# Nanobody variants against a PPOX class F420-dependent oxidoreductase

The target was a PPOX class F420-dependent oxidoreductase from unclassified Acidobacteriota, possibly just one domain of it.

Target sequence: MAVKIPQALKKILEDKAYGHVVTFNPAGRPELTMVWMDVDGDELLFNTAEGRRKPDNIRRNPRVIVSVQDRNNPQTYAVFHGKARVTDAGADAHIDKLAKRFLGVEKYPYRQPNEKRVIVRIGVERISGYGWS

Starting nanobody, numbered sequentially like the target: QVQLQESGGGLVQPGGSLRLSCAASGSDFSIYNMGWYRQDPGKGRELVALIWSSGRIQYAGSVKGRFTISRDNAKNTVYLEMSSLKPEDTAVYYCNAVELDDYDAAIAFWGQGTQVTVSS

Co-folded model of the target and the binder:
Amino acid sequence: MAVKIPQALKKILEDKAYGHVVTFNPAGRPELTMVWMDVDGDELLFNTAEGRRKPDNIRRNPRVIVSVQDRNNPQTYAVFHGKARVTDAGADAHIDKLAKRFLGVEKYPYRQPNEKRVIVRIGVERISGYGWS
Amino acid sequence: QVQLQESGGGLVQPGGSLRLSCAASGSDFSIYNMGWYRQDPGKGRELVALIWSSGRIQYAGSVKGRFTISRDNAKNTVYLEMSSLKPEDTAVYYCNAVELDDYDAAIAFWGQGTQVTVSS
Repeated sequence: MAVKIPQALKKILEDKAYGHVVTFNPAGRPELTMVWMDVDGDELLFNTAEGRRKPDNIRRNPRVIVSVQDRNNPQTYAVFHGKARVTDAGADAHIDKLAKRFLGVEKYPYRQPNEKRVIVRIGVERISGYGWS
Repeated sequence: QVQLQESGGGLVQPGGSLRLSCAASGSDFSIYNMGWYRQDPGKGRELVALIWSSGRIQYAGSVKGRFTISRDNAKNTVYLEMSSLKPEDTAVYYCNAVELDDYDAAIAFWGQGTQVTVSS
């Protein structure tokens, strides 16, 4: 059951938010990793590449947990629970958008030969945390 | 946590040379991909040269054959040797350190920039 993302959290997400993302490996154990977070409407999203653990974990088990902190108020944070899906439409443009936001550069400079970028989109089912409502 | 300080910028005639230096402090230098970017007013910073923590080097096409990036991990310093300078190379040059996370995040640290001006 997807929920709306409050505007206050969209502002936090759009202000260079790093997300700590939990996915689950084949043994069912959590793996916590960091990504450049983004938001599109009421979905969270981030960019990754094929062959990495996060997209493989998500295809196996779509449950994710994401924590973000307000970069301007370290005690303000949100935790999102939801289900993720992997898509490739627009992924190259999206990593360049994120590189401009987070690195201040025109294009993402760290692409590897034959790398295939993908977008993970997260339908949010529950939000908790402090300081944003 | 890494702090970066650039030096070596200035005014030079076309065809001249400059050496930019970037001293790093505060963290283990060896884990960072180090780079030089330049910025024209109203644009984002564009890559000039990148030296990966592995030692791999990448140049923008516009500077290949004229610029050389290197790093000295013992001195926590990255260099940009610029030769055959053109008026088009005029820009603020920024040193950059990035820890590229295998899990799709990069944390970027920037210096304050050093002006390079190429004019007759």

The structures and binding effects below are plausible, but all were computed and none measured.

1. S54→D changed CDR2 of the starting nanobody, which had no reliable placement on the target and so no contacts to assign. With D54 in place, the target was predicted to be engaged better than before, and this variant became the incumbent. The aspartate made no consistent contact with the target, so the contacts did not explain the gain.

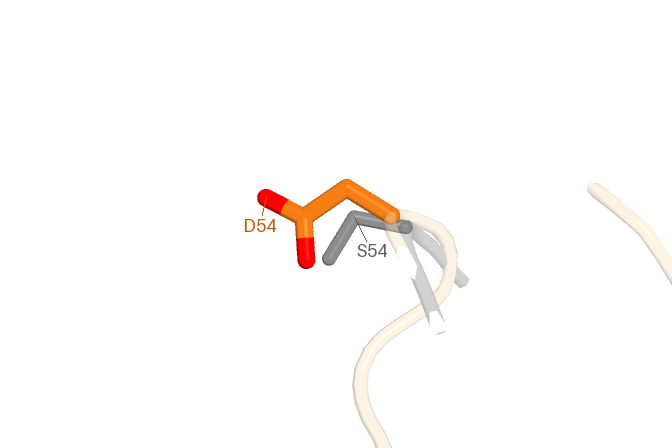
S54→D, with no target residue near enough to draw; in all close-ups the old side chain is gray, the new one orange and target residues blue. Throughout, dashed lines are the polar contacts of just the one model drawn; the text goes by what most predictions agree on, which may be fewer bonds.

2. D102→E/Y103→L/D104→N altered three consecutive CDR3 residues. D102 had grazed target R52 and K54, while Y103 lay against target Y110 and hydrogen-bonded through its backbone to Y108. D104 had formed salt bridges with target R52, K54 and R117, and hydrogen bonds with T48 and the W36 backbone. Predicted affinity fell sharply. The variant could not be placed with confidence. Removing a charge from that basic pocket was a plausible cause, though losing the aromatic ring could also have mattered.

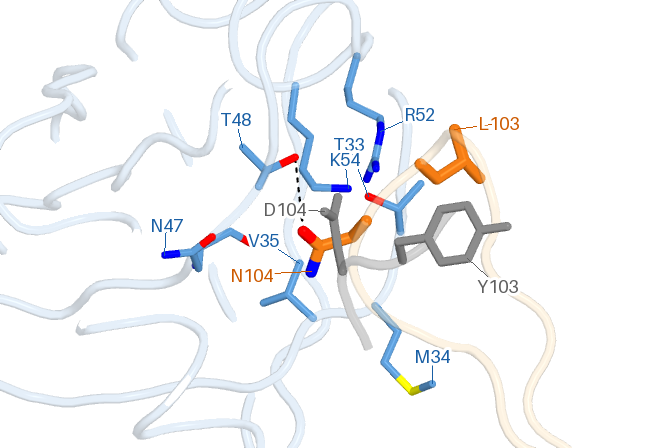
D104→N and Y103→L, with target residues including T48, R52 and K54.

3. R56→Y/L100→I/Y103→K touched both CDR2 and CDR3. R56 had hydrogen-bonded to target Q112, L100 and Y103 had rested on target Y110, and the Y103 backbone had bonded to target Y108. Against the incumbent, the variant was modelled as the weaker binder. Again no dependable pose emerged. A lysine near the target's basic residues may have been unwelcome, but the three changes could not be separated.

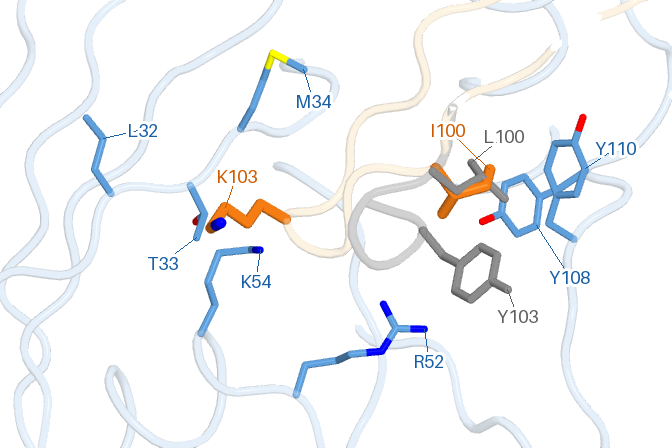
Y103→K and L100→I laid onto the earlier design's pose, with target R52, K54, Y108 and Y110 among those drawn.

4. A105→R replaced a CDR3 methyl group that had nestled against target Y18, M34 and V35. The change greatly weakened predicted binding. The model no longer settled on a pose, probably because a long, charged side chain could not fit that compact, largely nonpolar spot.

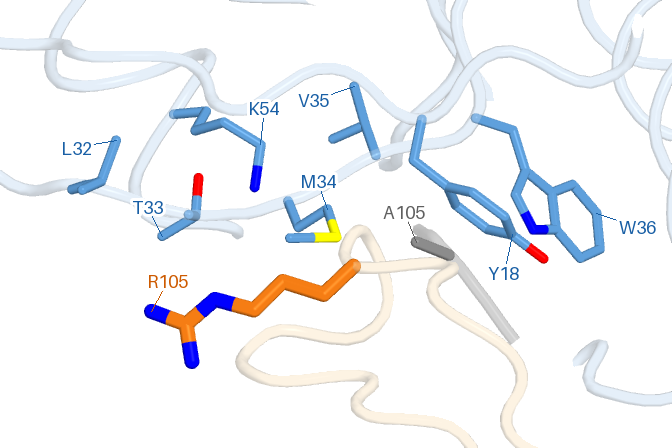
A105→R, with target residues including Y18, M34, V35 and W36.

5. D101→F changed a CDR3 aspartate that had made no lasting target contact. With F101 in place, modelled engagement was far better than the incumbent's, and the change was kept. The ring lay against target M34, while binder Y103 gained a backbone hydrogen bond to target R117 and binder A105 reached target W36. Aromatic rings pair well with methionine, so the added hydrophobic contact probably helped seat the whole loop.

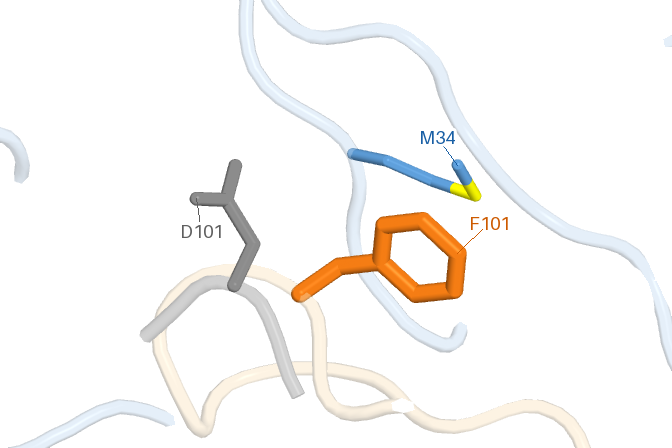
D101→F beside target M34.

6. A105→Q changed the alanine that now sat among target Y18, V35 and W36. Affinity was expected to drop steeply. The glutamine hydrogen-bonded to the backbone of target M34 and touched M34, V35 and W36. However, binder D102 and Y103 lost backbone bonds to target R52 and R117, respectively, and Y103 left target Q112. The larger side chain apparently bought one hydrogen bond by displacing its neighbours.

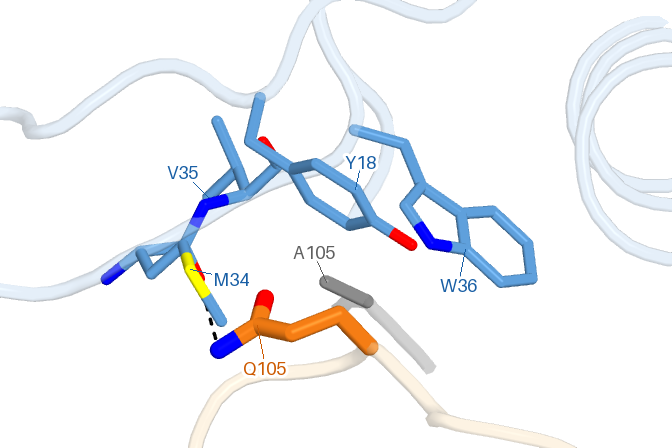
A105→Q with target Y18, M34, V35 and W36.

7. L50→P changed a leucine at the start of CDR2 that had leaned on target Y110. Compared with the incumbent, the variant was predicted to bind much more weakly. Proline kept no regular contact with the target. Besides giving up that nonpolar contact, it may have distorted the nanobody's strand, since proline has no backbone NH to donate.

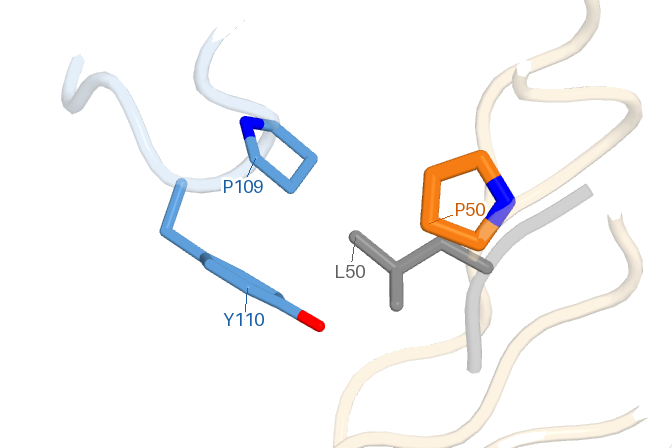
L50→P with target P109 and Y110.

8. L50→F put an aromatic ring in place of the same leucine against target Y110. This weakened computed binding. Phenylalanine still reached Y110, but the hydrogen bond from binder framework W110 to the backbone of target L103 disappeared. Together with the proline result, this suggested that leucine's size and shape mattered, with the ring perhaps shifting the nanobody slightly.

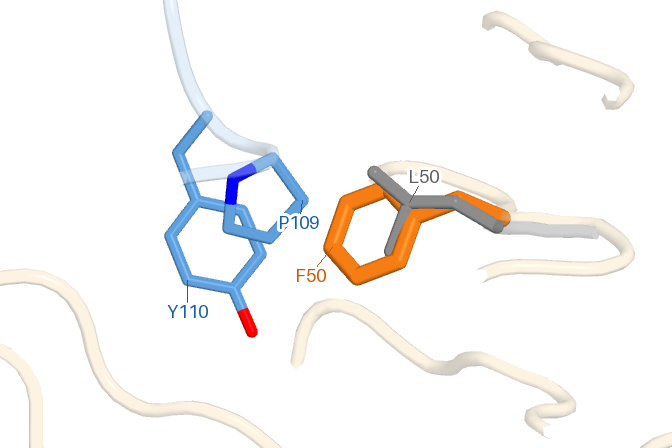
L50→F with target P109 and Y110.

9. D104→Y replaced the CDR3 aspartate that had salt-bridged target R52 and K54 and hydrogen-bonded to T48 and the W36 backbone. With tyrosine there, the target was predicted to be held far less well than by the incumbent. Y104 only brushed target W36, R52, Y108 and R117. A bulky neutral ring presumably could neither balance the pocket's positive charge nor reproduce the carboxylate's hydrogen bonds.

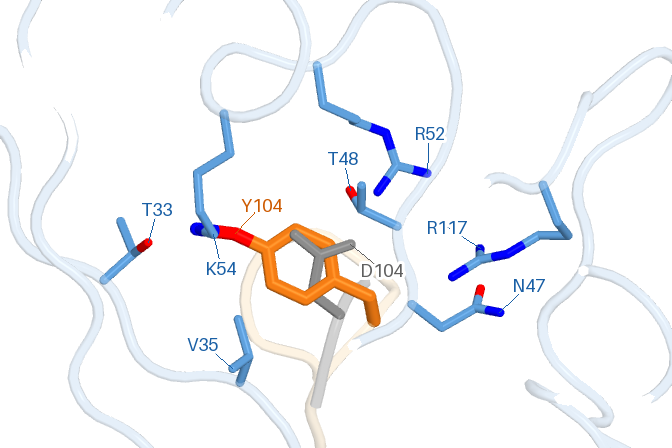
D104→Y, with target residues including T48, R52, K54 and R117.

10. A105→L enlarged the side chain beside target Y18, V35 and W36 while keeping it nonpolar. Predicted affinity decreased. Leucine contacted target Y18, M34 and W36, and binder Y37 gained a hydrogen bond to target Y110. But binder F101 came off target M34, and binder Y103 and D104 lost their backbone bonds to target Y108 and W36. Even hydrophobic bulk seemed to push the loop out of position.

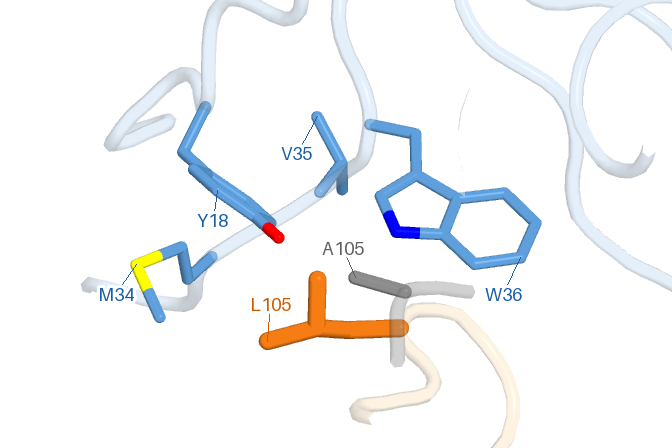
A105→L with target Y18, M34, V35 and W36.

11. V98→I added one carbon to a CDR3 valine that had been in contact with target Y110. Of the variant and the incumbent, the variant was the weaker predicted binder. Isoleucine touched the same tyrosine, so the contacts offered no clear explanation, although crowding was possible.

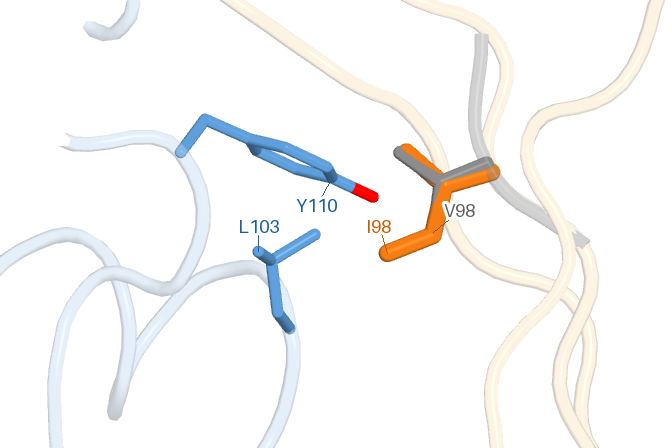
V98→I with target L103 and Y110.

12. D104→G removed the side chain that had bridged to target R52 and K54 and bonded to T48. The change severely weakened modelled binding. Glycine made only a backbone hydrogen bond to target Y108, and binder Y103 lost its contacts with target Y108 and Q112. Since glycine adds no bulk, this pointed to the missing carboxylate as a cost in itself, perhaps compounded by a floppier loop.

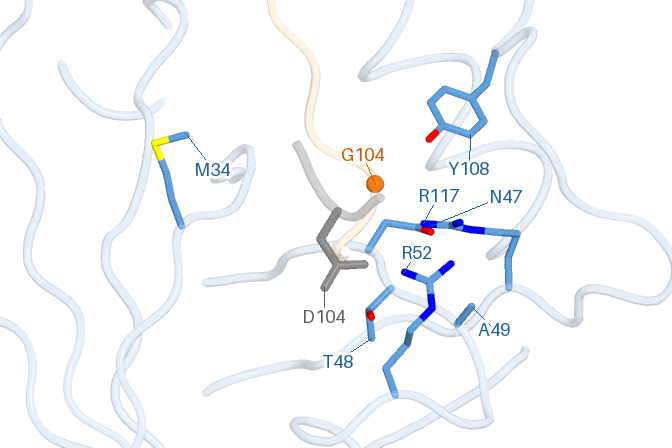
D104→G, with target residues including T48, R52, Y108 and R117.

13. L100→P/A105→W changed two CDR3 residues, the leucine against target Y110 and the alanine against target Y18, V35 and W36. With both in place, predicted engagement was worse than the incumbent's. P100 had no persistent target contact. W105 spread over target Y18, M34, V35 and W36, while binder F101 lost M34, as it had with leucine at 105. Either change could have been responsible.

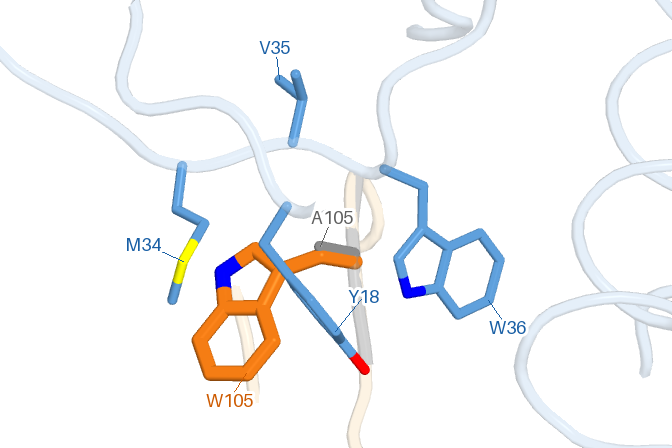
A105→W with target Y18, M34, V35 and W36.

14. W52→Y/V98→A shrank two binder residues, in CDR2 and CDR3, that had both pressed on target Y110. Affinity was predicted to rise, and the pair was carried forward. Y52 kept that contact and added a hydrogen bond to target Q112, whereas A98 hardly reached Y110. Elsewhere, binder Y37 met target P109, binder I107 met target M34, and binder D102 formed a salt bridge with target K54, though D104 lost its backbone bond to target W36. The new hydrogen bond, extra room around Y110, or both may have helped.

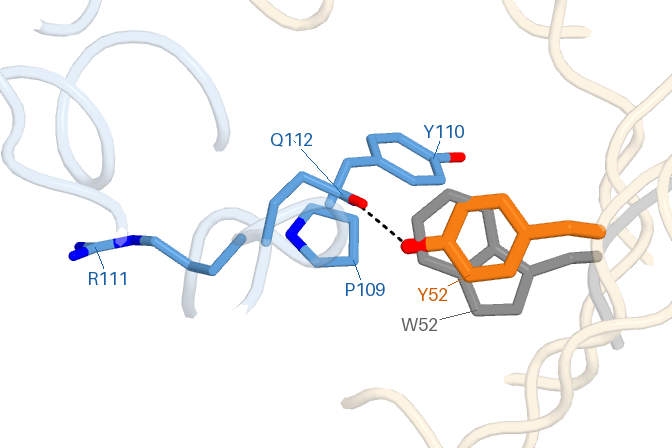
W52→Y with target P109, Y110, R111 and Q112.

15. N96→D/L100→I/D104→E made three conservative CDR3 changes. N96 had skimmed target Y110, L100 had rested on it, and D104 had bonded to target T48 and salt-bridged R52, K54 and R117. Set against the incumbent, the variant was computed to bind tighter, and it took over. D96 and I100 met Y110 much as their predecessors had. E104 kept T48, R52 and K54, gave up R117 and restored the backbone bond to target W36. Binder Y103 and A106 gained contact with target Y110, and A105 with target Y18, while the recent Y37 contact and D102 salt bridge were among the losses. The longer acid may have let the loop settle better, but no change was tested alone.

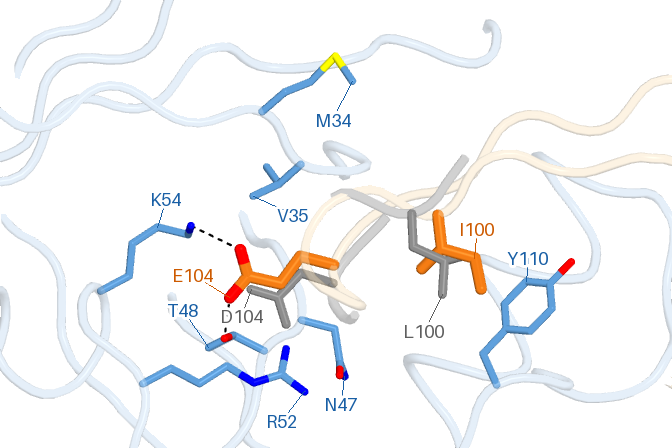
D104→E and L100→I, with target residues including T48, R52, K54 and Y110.

16. E104→N/A105→V/A106→G altered the middle of CDR3. E104 had held target R52, K54, T48 and W36, and A105 had fitted against target Y18, V35 and W36. A106 had touched target W36 and Y110, with backbone bonds to Y18 and W36. The set greatly weakened predicted binding. N104 hydrogen-bonded to target N47, T48 and R117 but formed no salt bridges. V105 shifted from target W36 to M34, and G106 kept only the Y18 bond. Binder R45, Y52 and Y103 each lost a hydrogen bond too. Lost charge and added bulk both matched earlier setbacks, though neither was isolated here.

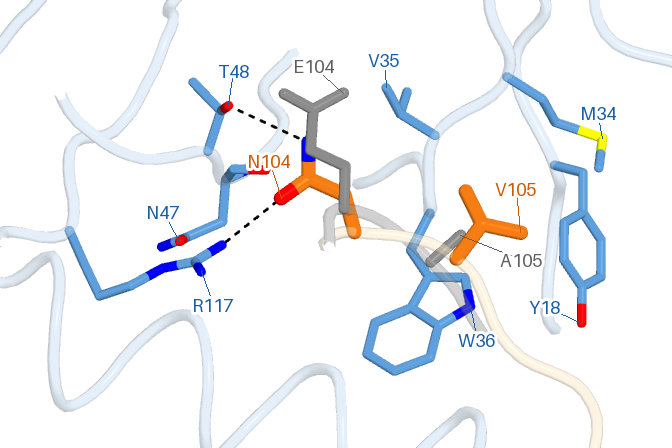
E104→N and A105→V, with target residues including Y18, V35, W36, T48 and R117.

17. Q58→K/E104→G/I107→A changed CDR2 and CDR3 together. Q58 had hydrogen-bonded to the backbone of target P109, E104 had occupied the basic pocket, and I107 had lightly touched target Y18 and L103. With these in place, modelled engagement was worse than the incumbent's. K58 preserved the P109 bond and A107 still grazed Y18, but G104 offered just a backbone bond to target Y108. Binder Y103 moved against target T33, T48 and R52, losing two backbone bonds, and binder Y52 lost its bond to target Q112. The missing acid was the likeliest cause, given the earlier glycine result.

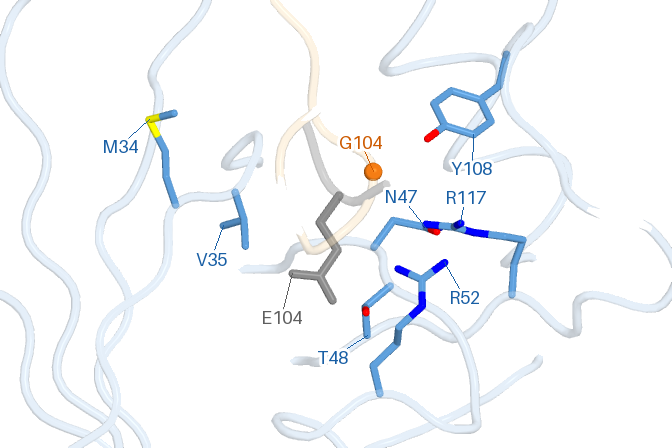
E104→G, with target residues including T48, R52, Y108 and R117.

The best design overall was variant 15, carrying W52→Y/S54→D/N96→D/V98→A/L100→I/D101→F/D104→E. It had a confidently modelled interface and was predicted to bind far better than the start.

Final sequence: QVQLQESGGGLVQPGGSLRLSCAASGSDFSIYNMGWYRQDPGKGRELVALIYSDGRIQYAGSVKGRFTISRDNAKNTVYLEMSSLKPEDTAVYYCDAAEIFDYEAAIAFWGQGTQVTVSS

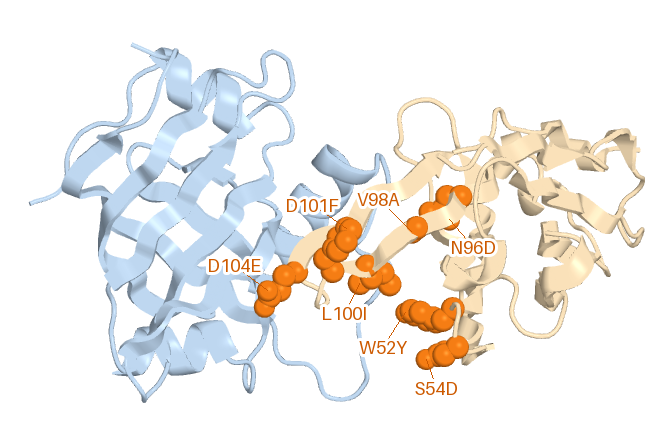
The final complex, with the target pale blue, the binder pale orange and side chains that differ from the start as orange spheres.

For this target, the predictions favored a CDR3 with an acid at binder position 104, facing target R52, K54 and T48. Aspartate and glutamate both served, and every variant without the charge fared worse. Position 105 favored alanine against target Y18, V35 and W36, and every larger residue lost ground, alone or in combination. Phenylalanine at 101, covering target M34, gave the largest gain from a single change. Binder Y103 and A106 supplied several backbone hydrogen bonds, although neither was changed alone.

Target Y110 was the other hub, surrounded by binder L50, Y52, I100, Y103 and A106. The predictions favored moderately sized nonpolar or aromatic residues there, with Y52 and R56 also bonding to target Q112, and Q58 to the P109 backbone. Framework residues Y37, G44, R45 and W110 held the target's L103 to E106 stretch but were never varied. The changes to avoid, by these predictions, were neutralizing 104, enlarging 105 or 98, and putting proline or phenylalanine at 50.